Q: Which surface does this nanobody cover on its target, the S1 RNA-binding domain-containing protein from Coprobacillaceae? Residues are numbered sequentially along each chain shown.
Target sequence: MEHRVKVGDIIDVTITGIQPYGAFASLPDHSSGLIHISEISDKFVRSVESFVHVGESIRVKVIDIDEVTHQAKLSLKAMHSAKESTKRA
Starting nanobody: QVQLVESGGGLVQPGGSLRLSCAASRSIFRRSIMGWYRQAPGKERESVASHLRDGDTYYADSVKGRFTISRDNAKNTVYLQMNSLKPEDTAVYYCTTTLPRTEEQSWGQGTQVTVSS

Co-folded model of the target and the binder:
Amino acid sequence: MEHRVKVGDIIDVTITGIQPYGAFASLPDHSSGLIHISEISDKFVRSVESFVHVGESIRVKVIDIDEVTHQAKLSLKAMHSAKESTKRA
Amino acid sequence: QVQLVESGGGLVQPGGSLRLSCAASRSIFRRSIMGWYRQAPGKERESVASHLRDGDTYYADSVKGRFTISRDNAKNTVYLQMNSLKPEDTAVYYCTTTLPRTEEQSWGQGTQVTVSS
């Protein structure tokens, strides 16, 4: 197994499953990850399925890697915070 | 394949409390997202609470502020503390595990919680 994904990386992942608490994803190094519902947006998220869909490719930031399961903790909101910056509208 | 041992269900008055327990083998417990679902007669099964390995939690809106999920790593056990119980909490409660790598979900046999005078 290739272990090229590290904390801080910005990568494209494919959504593989949706649960009430978050979305599972497959990473480029073939490892798995999870986007917790709290990491989808800075605003309240009523349901995960309103924001992501199985089979979708999305860009996320790796914010942690579980040392036991090797699952990555992923953040979508970290990508949108940079884009939502309102400079001097 | 996966063995989940649930306990703690029963009959309780409105406003009362119960604590549900679910024990798993050490290897399963350490690797899993642990959770509780419930199903009332005539209703679809719904997620109640989940406890992720990193300590993150999820609660259904209907139980927020009243229910607390927790893990005891020494006992390989997850708990659901249910306070301020209402008749609408009456259901069979199922302990669940989800393996992160495969997304495989396993279920206990269920324990009945009845909230009634």

A: It covers a face built mostly from strands, including the target's Phe24, Leu34, His36, Asp66 and Lys73, along with loop residues Pro20, Tyr21, Val68 and Thr69. The greasy and aromatic part meets the binder's Ile33, Leu52 and Tyr58. The charged part meets Arg53, which pairs with Asp66, and Asp54 and Asp56, which pair with Lys73. At another edge, the binder's Glu103 hydrogen-bonds to Thr16. Every structure and every binding outcome discussed here is computed; none is measured.

Q: The first design carries p.Arg101Tyr and p.Glu103Phe, both in CDR3. How does it compare with the baseline, which is the starting nanobody?

A: It is predicted to diminish binding sharply, so the baseline stays. Arg101 only grazes Ser32, while Glu103 hydrogen-bonds to Thr16 and rests against Phe24. With both replaced, the model finds no dependable placement. Phenylalanine's side chain cannot form that hydrogen bond, which may matter, though the two mutations are not separated.

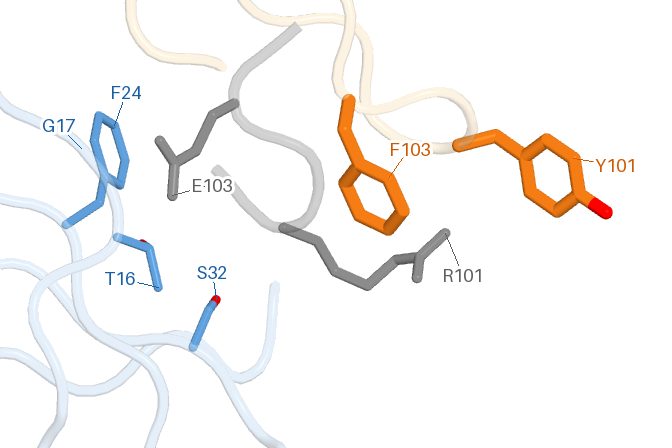
Close-up of p.Arg101Tyr and p.Glu103Phe laid onto the earlier design's pose, with old side chains gray, new ones orange and target residues Thr16, Gly17, Phe24 and Ser32 blue. Only one of the repeated predictions is pictured each time, with dashes for its possible hydrogen bonds; the discussion ignores those that don't recur across predictions.

Q: What about p.Leu52Ile with p.Tyr58Trp, both in CDR2?

A: This pair is predicted to boost binding, and both mutations carry forward into the baseline. Trp58 keeps Tyr58's contacts with Pro20 and Tyr21 and adds a hydrogen bond to the backbone of Pro20. Ile52 still touches Tyr21 and Leu34 but leaves His36. Nearby, Arg53 gives up its salt bridge with Asp66 and its contacts with Val68 and Thr69. Tryptophan's larger aromatic surface probably suits this loop, but the gain belongs to the pair.

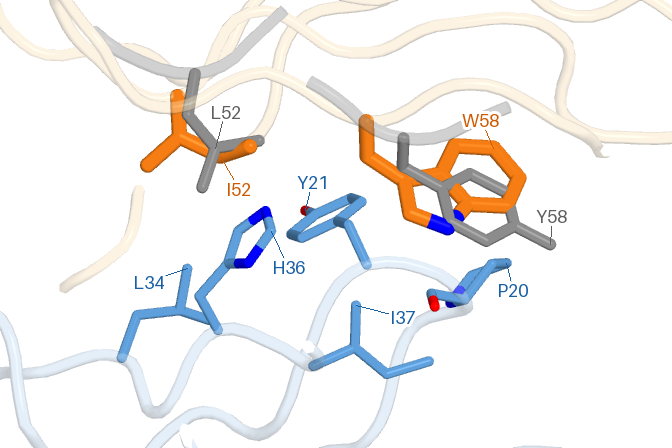
Close-up of p.Tyr58Trp and p.Leu52Ile beside target residues Pro20, Tyr21, Leu34, His36 and Ile37.

Q: Next, p.Arg31Leu in CDR1 and p.Ser50Thr in CDR2?

A: Binding is predicted to stay about the same, and the baseline is kept. Arg31 has only a light touch on Thr69; Leu31 lightly meets Val68 and Thr69. Thr50 sits against Tyr21 just as Ser50 does. Serine and threonine are both small and polar, which fits the lack of change there.

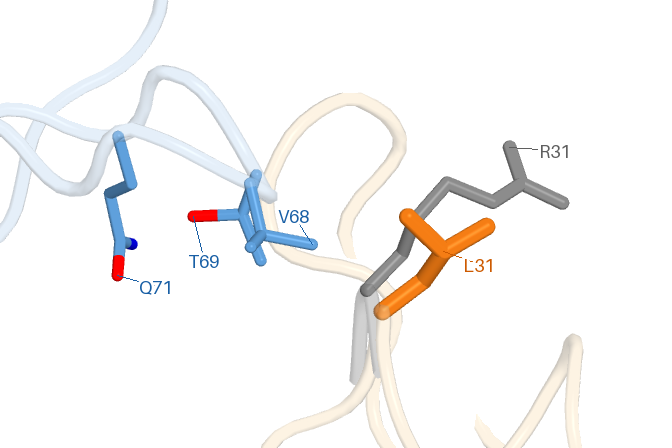
Close-up of p.Arg31Leu near target residues Val68, Thr69 and Gln71.

Q: How does p.Ile52Trp with p.Arg53Asn fare?

A: Binding is predicted to diminish sharply, leaving the baseline in place. Trp52 holds on to Leu34 but loses Tyr21. In the baseline Arg53 pairs with Asp64 and lies against Asp66; Asn53 manages only a hydrogen bond to Asp66. Arg30 and Asp54 pick up salt bridges with Asp66 and Lys73, evidently without compensating. Asparagine carries no charge to answer the target's acidic residues, a likely part of the cost.

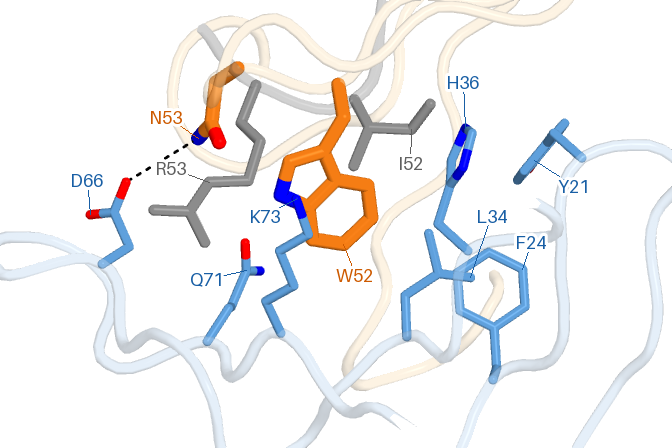
Close-up of p.Ile52Trp and p.Arg53Asn among target residues Tyr21, Phe24, Leu34, His36, Asp66, Gln71 and Lys73.

Q: And p.Arg53Lys alongside p.Glu103Asp?

A: A sharp drop is predicted here too: the pair diminishes binding, and the baseline is unchanged. Arg53's salt bridge with Asp64 and Glu103's hydrogen bond to Thr16 are both at stake, yet the model offers no trustworthy pose to show what replaces them. Each mutation keeps its residue's charge, so the contacts leave the size of the loss unexplained.

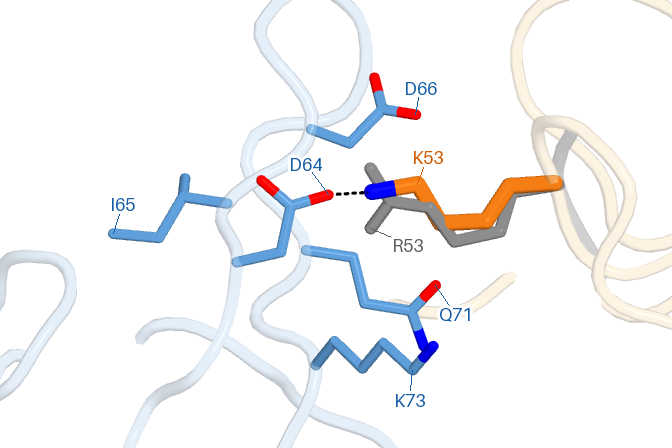
Close-up of p.Arg53Lys near target residues Asp64, Ile65, Asp66, Gln71 and Lys73.

Q: Suppose p.Glu103Asp is paired with p.Ile52Asn instead?

A: That design is also predicted to diminish binding by a large margin, so nothing carries forward. Ile52 lies against Tyr21 and Leu34, and Glu103 engages Thr16 and Phe24; the variant has no reliable placement. Polar asparagine is probably a poor match for the greasy surface under position 52, but Asp103 may share the blame.

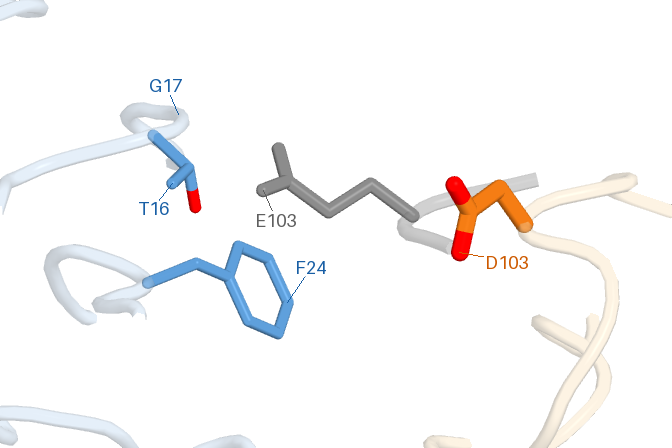
Close-up of p.Glu103Asp laid onto the earlier design's pose, with target residues Thr16, Gly17 and Phe24.

Q: What do p.Asp56Phe and p.Glu103Ser do together?

A: They are predicted to diminish binding greatly, and the baseline holds. Asp56 forms a salt bridge with the target's Lys73, while Glu103 reaches Thr16 and Phe24. No dependable pose emerges for the replacements. Phenylalanine has no charge with which to pair with Lys73, a plausible part of the loss.

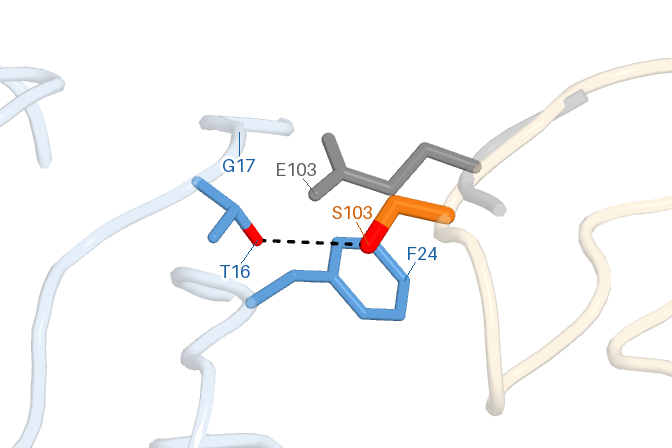
Close-up of p.Glu103Ser near target residues Thr16, Gly17 and Phe24.

Q: Now p.Pro100Ile and p.Glu103Pro, both in CDR3?

A: The pair is predicted to diminish binding, plainly though not drastically, and the baseline remains. Ile100 keeps Gln71 and adds contacts with Phe24, Ser32 and Gly33. Pro103 still touches Thr16 and Phe24, and gains Gly17, but the hydrogen bond to Thr16 is gone. So is Trp58's bond to the backbone of Pro20. Extra greasy contact seems not to repay the lost polar ones.

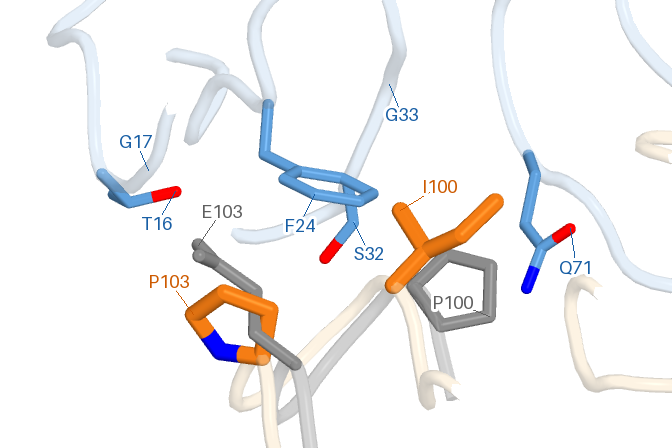
Close-up of p.Pro100Ile and p.Glu103Pro near target residues Thr16, Gly17, Phe24, Ser32, Gly33 and Gln71.

Q: How about p.Ile33Leu in CDR1 with p.Trp58Asn in CDR2?

A: It is predicted to diminish binding severely; the baseline keeps Ile33 and Trp58. Ile33 rests on Tyr21 and Phe24, and Trp58 covers Pro20 and Tyr21, but the variant settles into no convincing pose. Asparagine lacks an aromatic ring to cover that loop, which may explain much of the loss, although Leu33 is not tested alone.

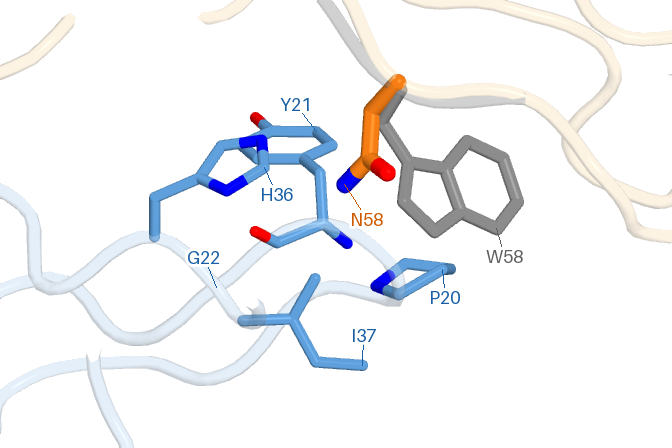
Close-up of p.Trp58Asn laid onto the earlier design's pose, with target residues Pro20, Tyr21, Gly22, His36 and Ile37.

Q: And p.Thr57Asn with p.Glu103Gln?

A: Binding is predicted to diminish strongly, and the baseline stands. Thr57's backbone hydrogen-bonds to His36; Asn57 merely brushes that residue, while the backbone of Asp56 takes up a bond to it. Gln103 touches Thr16, Gly17 and Phe24 but no longer hydrogen-bonds to Thr16. Glutamine is close to glutamate in size but neutral, so the missing charge may count.

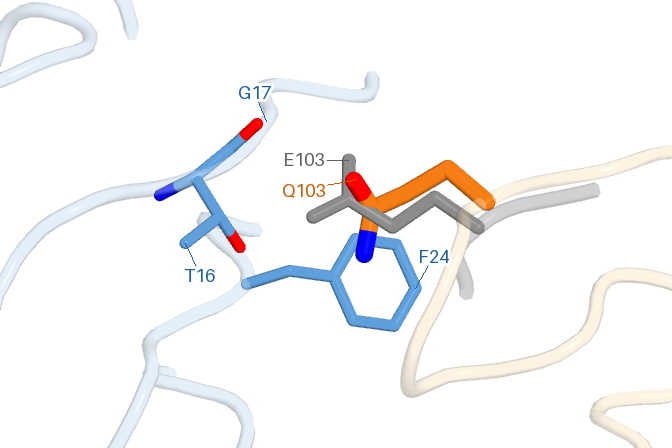
Close-up of p.Glu103Gln near target residues Thr16, Gly17 and Phe24.

Q: What happens with p.Asp56Ile and p.Thr98Ala?

A: A large loss: the design is predicted to diminish binding, and neither mutation is kept. Asp56 pairs with Lys73 and Thr98 sits against Phe24, but the variant gives no reliable pose for comparison. Isoleucine cannot form a salt bridge, a likely contributor, while the share due to Ala98 stays unknown.

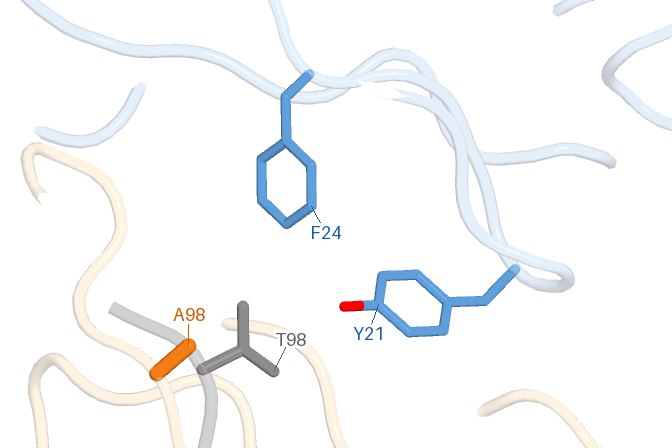
Close-up of p.Thr98Ala laid onto the earlier design's pose, with target residues Tyr21 and Phe24.

Q: Then p.Arg53Lys again, this time with p.Glu103Ile?

A: This version is predicted to diminish binding, by a plain rather than extreme amount, so the baseline stays. Lys53 retains the salt bridge with Asp64 but drops its contact with Asp66. Ile103 keeps Phe24 and loses Thr16 altogether. Its greasy side chain cannot replace glutamate's hydrogen bond, which probably hurts.

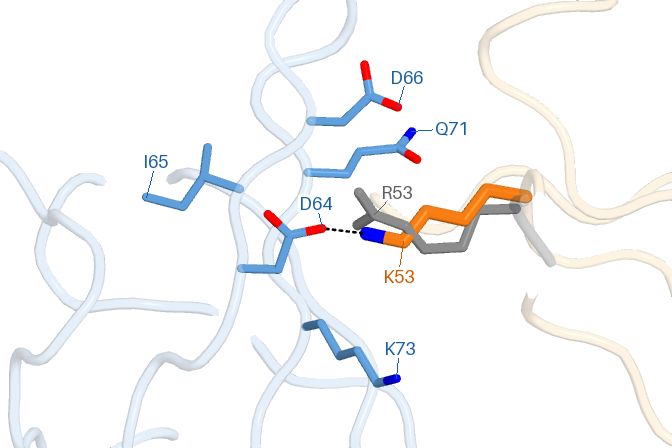
Close-up of p.Arg53Lys near target residues Asp64, Ile65, Asp66, Gln71 and Lys73.

Q: Does p.Thr57Ile with p.Arg101Gly change the picture?

A: Yes, it is predicted to diminish binding markedly, and the baseline is retained. Arg101 makes only slight contact with Ser32, and Thr57 bonds to His36 through its backbone, which the mutation does not remove. With no dependable pose for the variant, the contacts do not explain the loss.

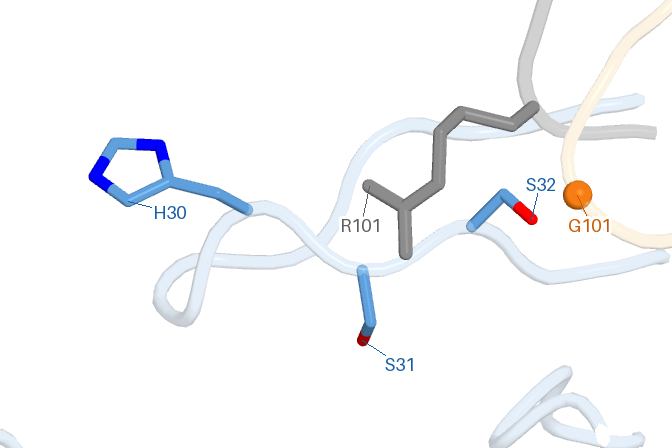
Close-up of p.Arg101Gly near target residues His30, Ser31 and Ser32.

Q: What about p.Pro100Val with p.Arg101Asp?

A: The pair is predicted to boost binding, and both mutations join the baseline. Val100 keeps Gln71, reaches Thr69 and forms a backbone hydrogen bond to Ser32. Asp101 grazes Ser32 much as Arg101 does. Arg30 gains Val68, while Tyr37 loses its hydrogen bond to Gln19. The new contacts at Val100 are the likeliest source of the gain, though Asp101 is not isolated.

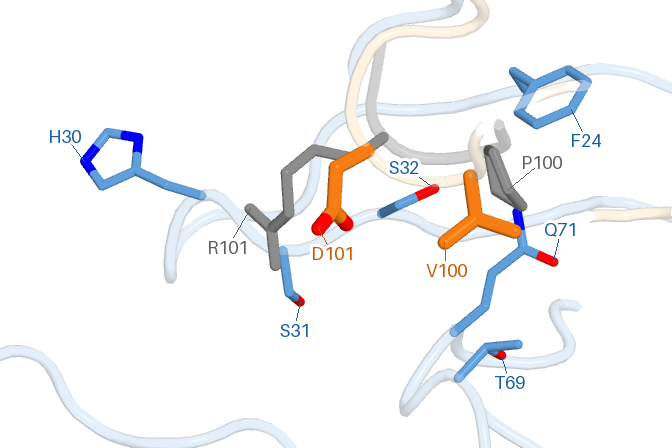
Close-up of p.Pro100Val and p.Arg101Asp near target residues Phe24, His30, Ser31, Ser32, Thr69 and Gln71.

Q: Next come p.Arg30Leu and p.Asp101Asn?

A: No real change in binding is predicted, so the baseline keeps Arg30 and Asp101. Leu30 lightly meets Val68 and Thr69, where Arg30 lies against Val68. Asn101 has faint contact with Ser32 and Thr69. Neither position has a charge pairing to lose, which fits the flat result.

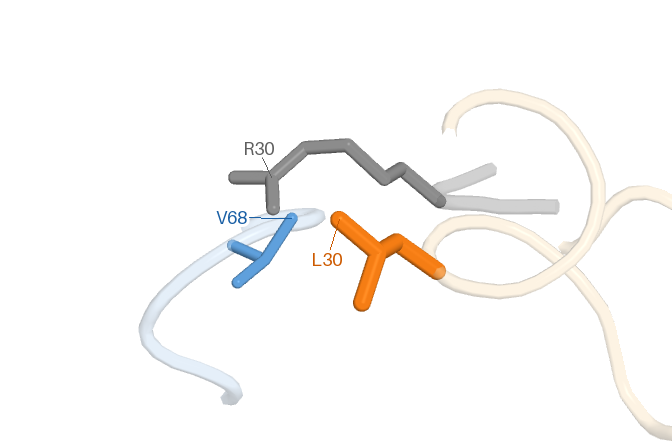
Close-up of p.Arg30Leu near target residue Val68.

Q: And p.Ile52Leu with p.Asp54Ser, both in CDR2?

A: They are predicted to boost binding, and both enter the baseline. Leu52, the starting residue at this position, touches Tyr21, Leu34 and also His36. Neither Asp54 nor Ser54 has a steady contact with the target. Arg53 regains its salt bridge with Asp66 and its contacts with Val68 and Thr69. That recovered charge pairing may help, but the two mutations cannot be credited separately.

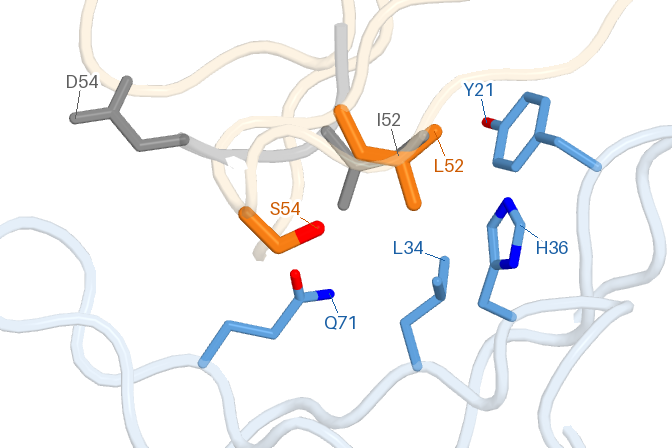
Close-up of p.Ile52Leu and p.Asp54Ser near target residues Tyr21, Leu34, His36 and Gln71.

Q: How does p.Ser50Ile with p.Arg53His compare?

A: It is predicted to diminish binding heavily, and the baseline stays as it is. Ile50 still meets Tyr21, but Leu52 loses that residue. His53 touches Asp66 and Thr69 and hydrogen-bonds to Thr69, without Arg53's salt bridge or its contact with Val68. Histidine is less reliably charged than arginine, a probable weakness opposite Asp66.

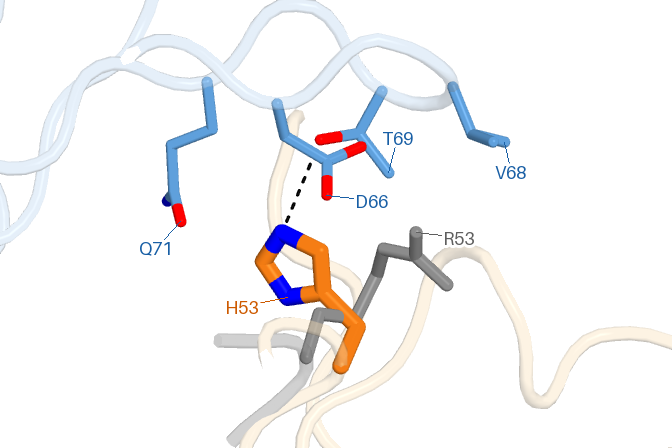
Close-up of p.Arg53His near target residues Asp66, Val68, Thr69 and Gln71.

Q: Which design is best overall, and how does it differ from the start?

A: The best is the baseline as it now stands, with p.Asp54Ser, p.Tyr58Trp, p.Pro100Val and p.Arg101Asp relative to the start. It is predicted to boost binding by a large margin over the starting nanobody.
Final sequence: QVQLVESGGGLVQPGGSLRLSCAASRSIFRRSIMGWYRQAPGKERESVASHLRSGDTWYADSVKGRFTISRDNAKNTVYLQMNSLKPEDTAVYYCTTTLVDTEEQSWGQGTQVTVSS

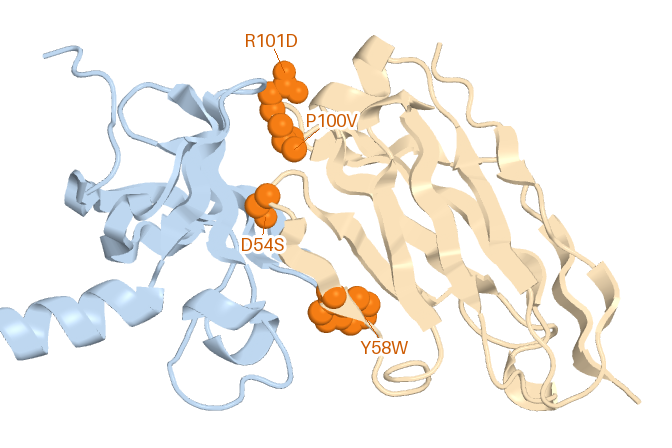
The whole final complex, with the target pale blue, the binder pale orange and the side chains that differ from the start shown as orange spheres.

Q: So what does this target want from a binder?

A: The predictions favor a greasy, aromatic patch flanked by well-placed charges. At position 58, tryptophan looks best for covering Pro20 and Tyr21. Position 52 favors leucine or isoleucine against Tyr21 and Leu34; designs with tryptophan or asparagine there do badly. Arginine suits position 53, facing Asp66, and aspartate suits position 56, facing Lys73. Glu103 appears important for Thr16: every design that replaces it loses, though always with a second mutation. Thr57 also seems worth keeping, for reasons the contacts leave open, and valine looks favorable at position 100.

Positions 30, 31 and 101 appear more forgiving, and position 50 accepts serine or threonine. What to avoid is removing charge at 53, 56 or 103, or putting a polar side chain at 52 or 58. Because every design changes two residues, these remain leanings rather than isolated effects.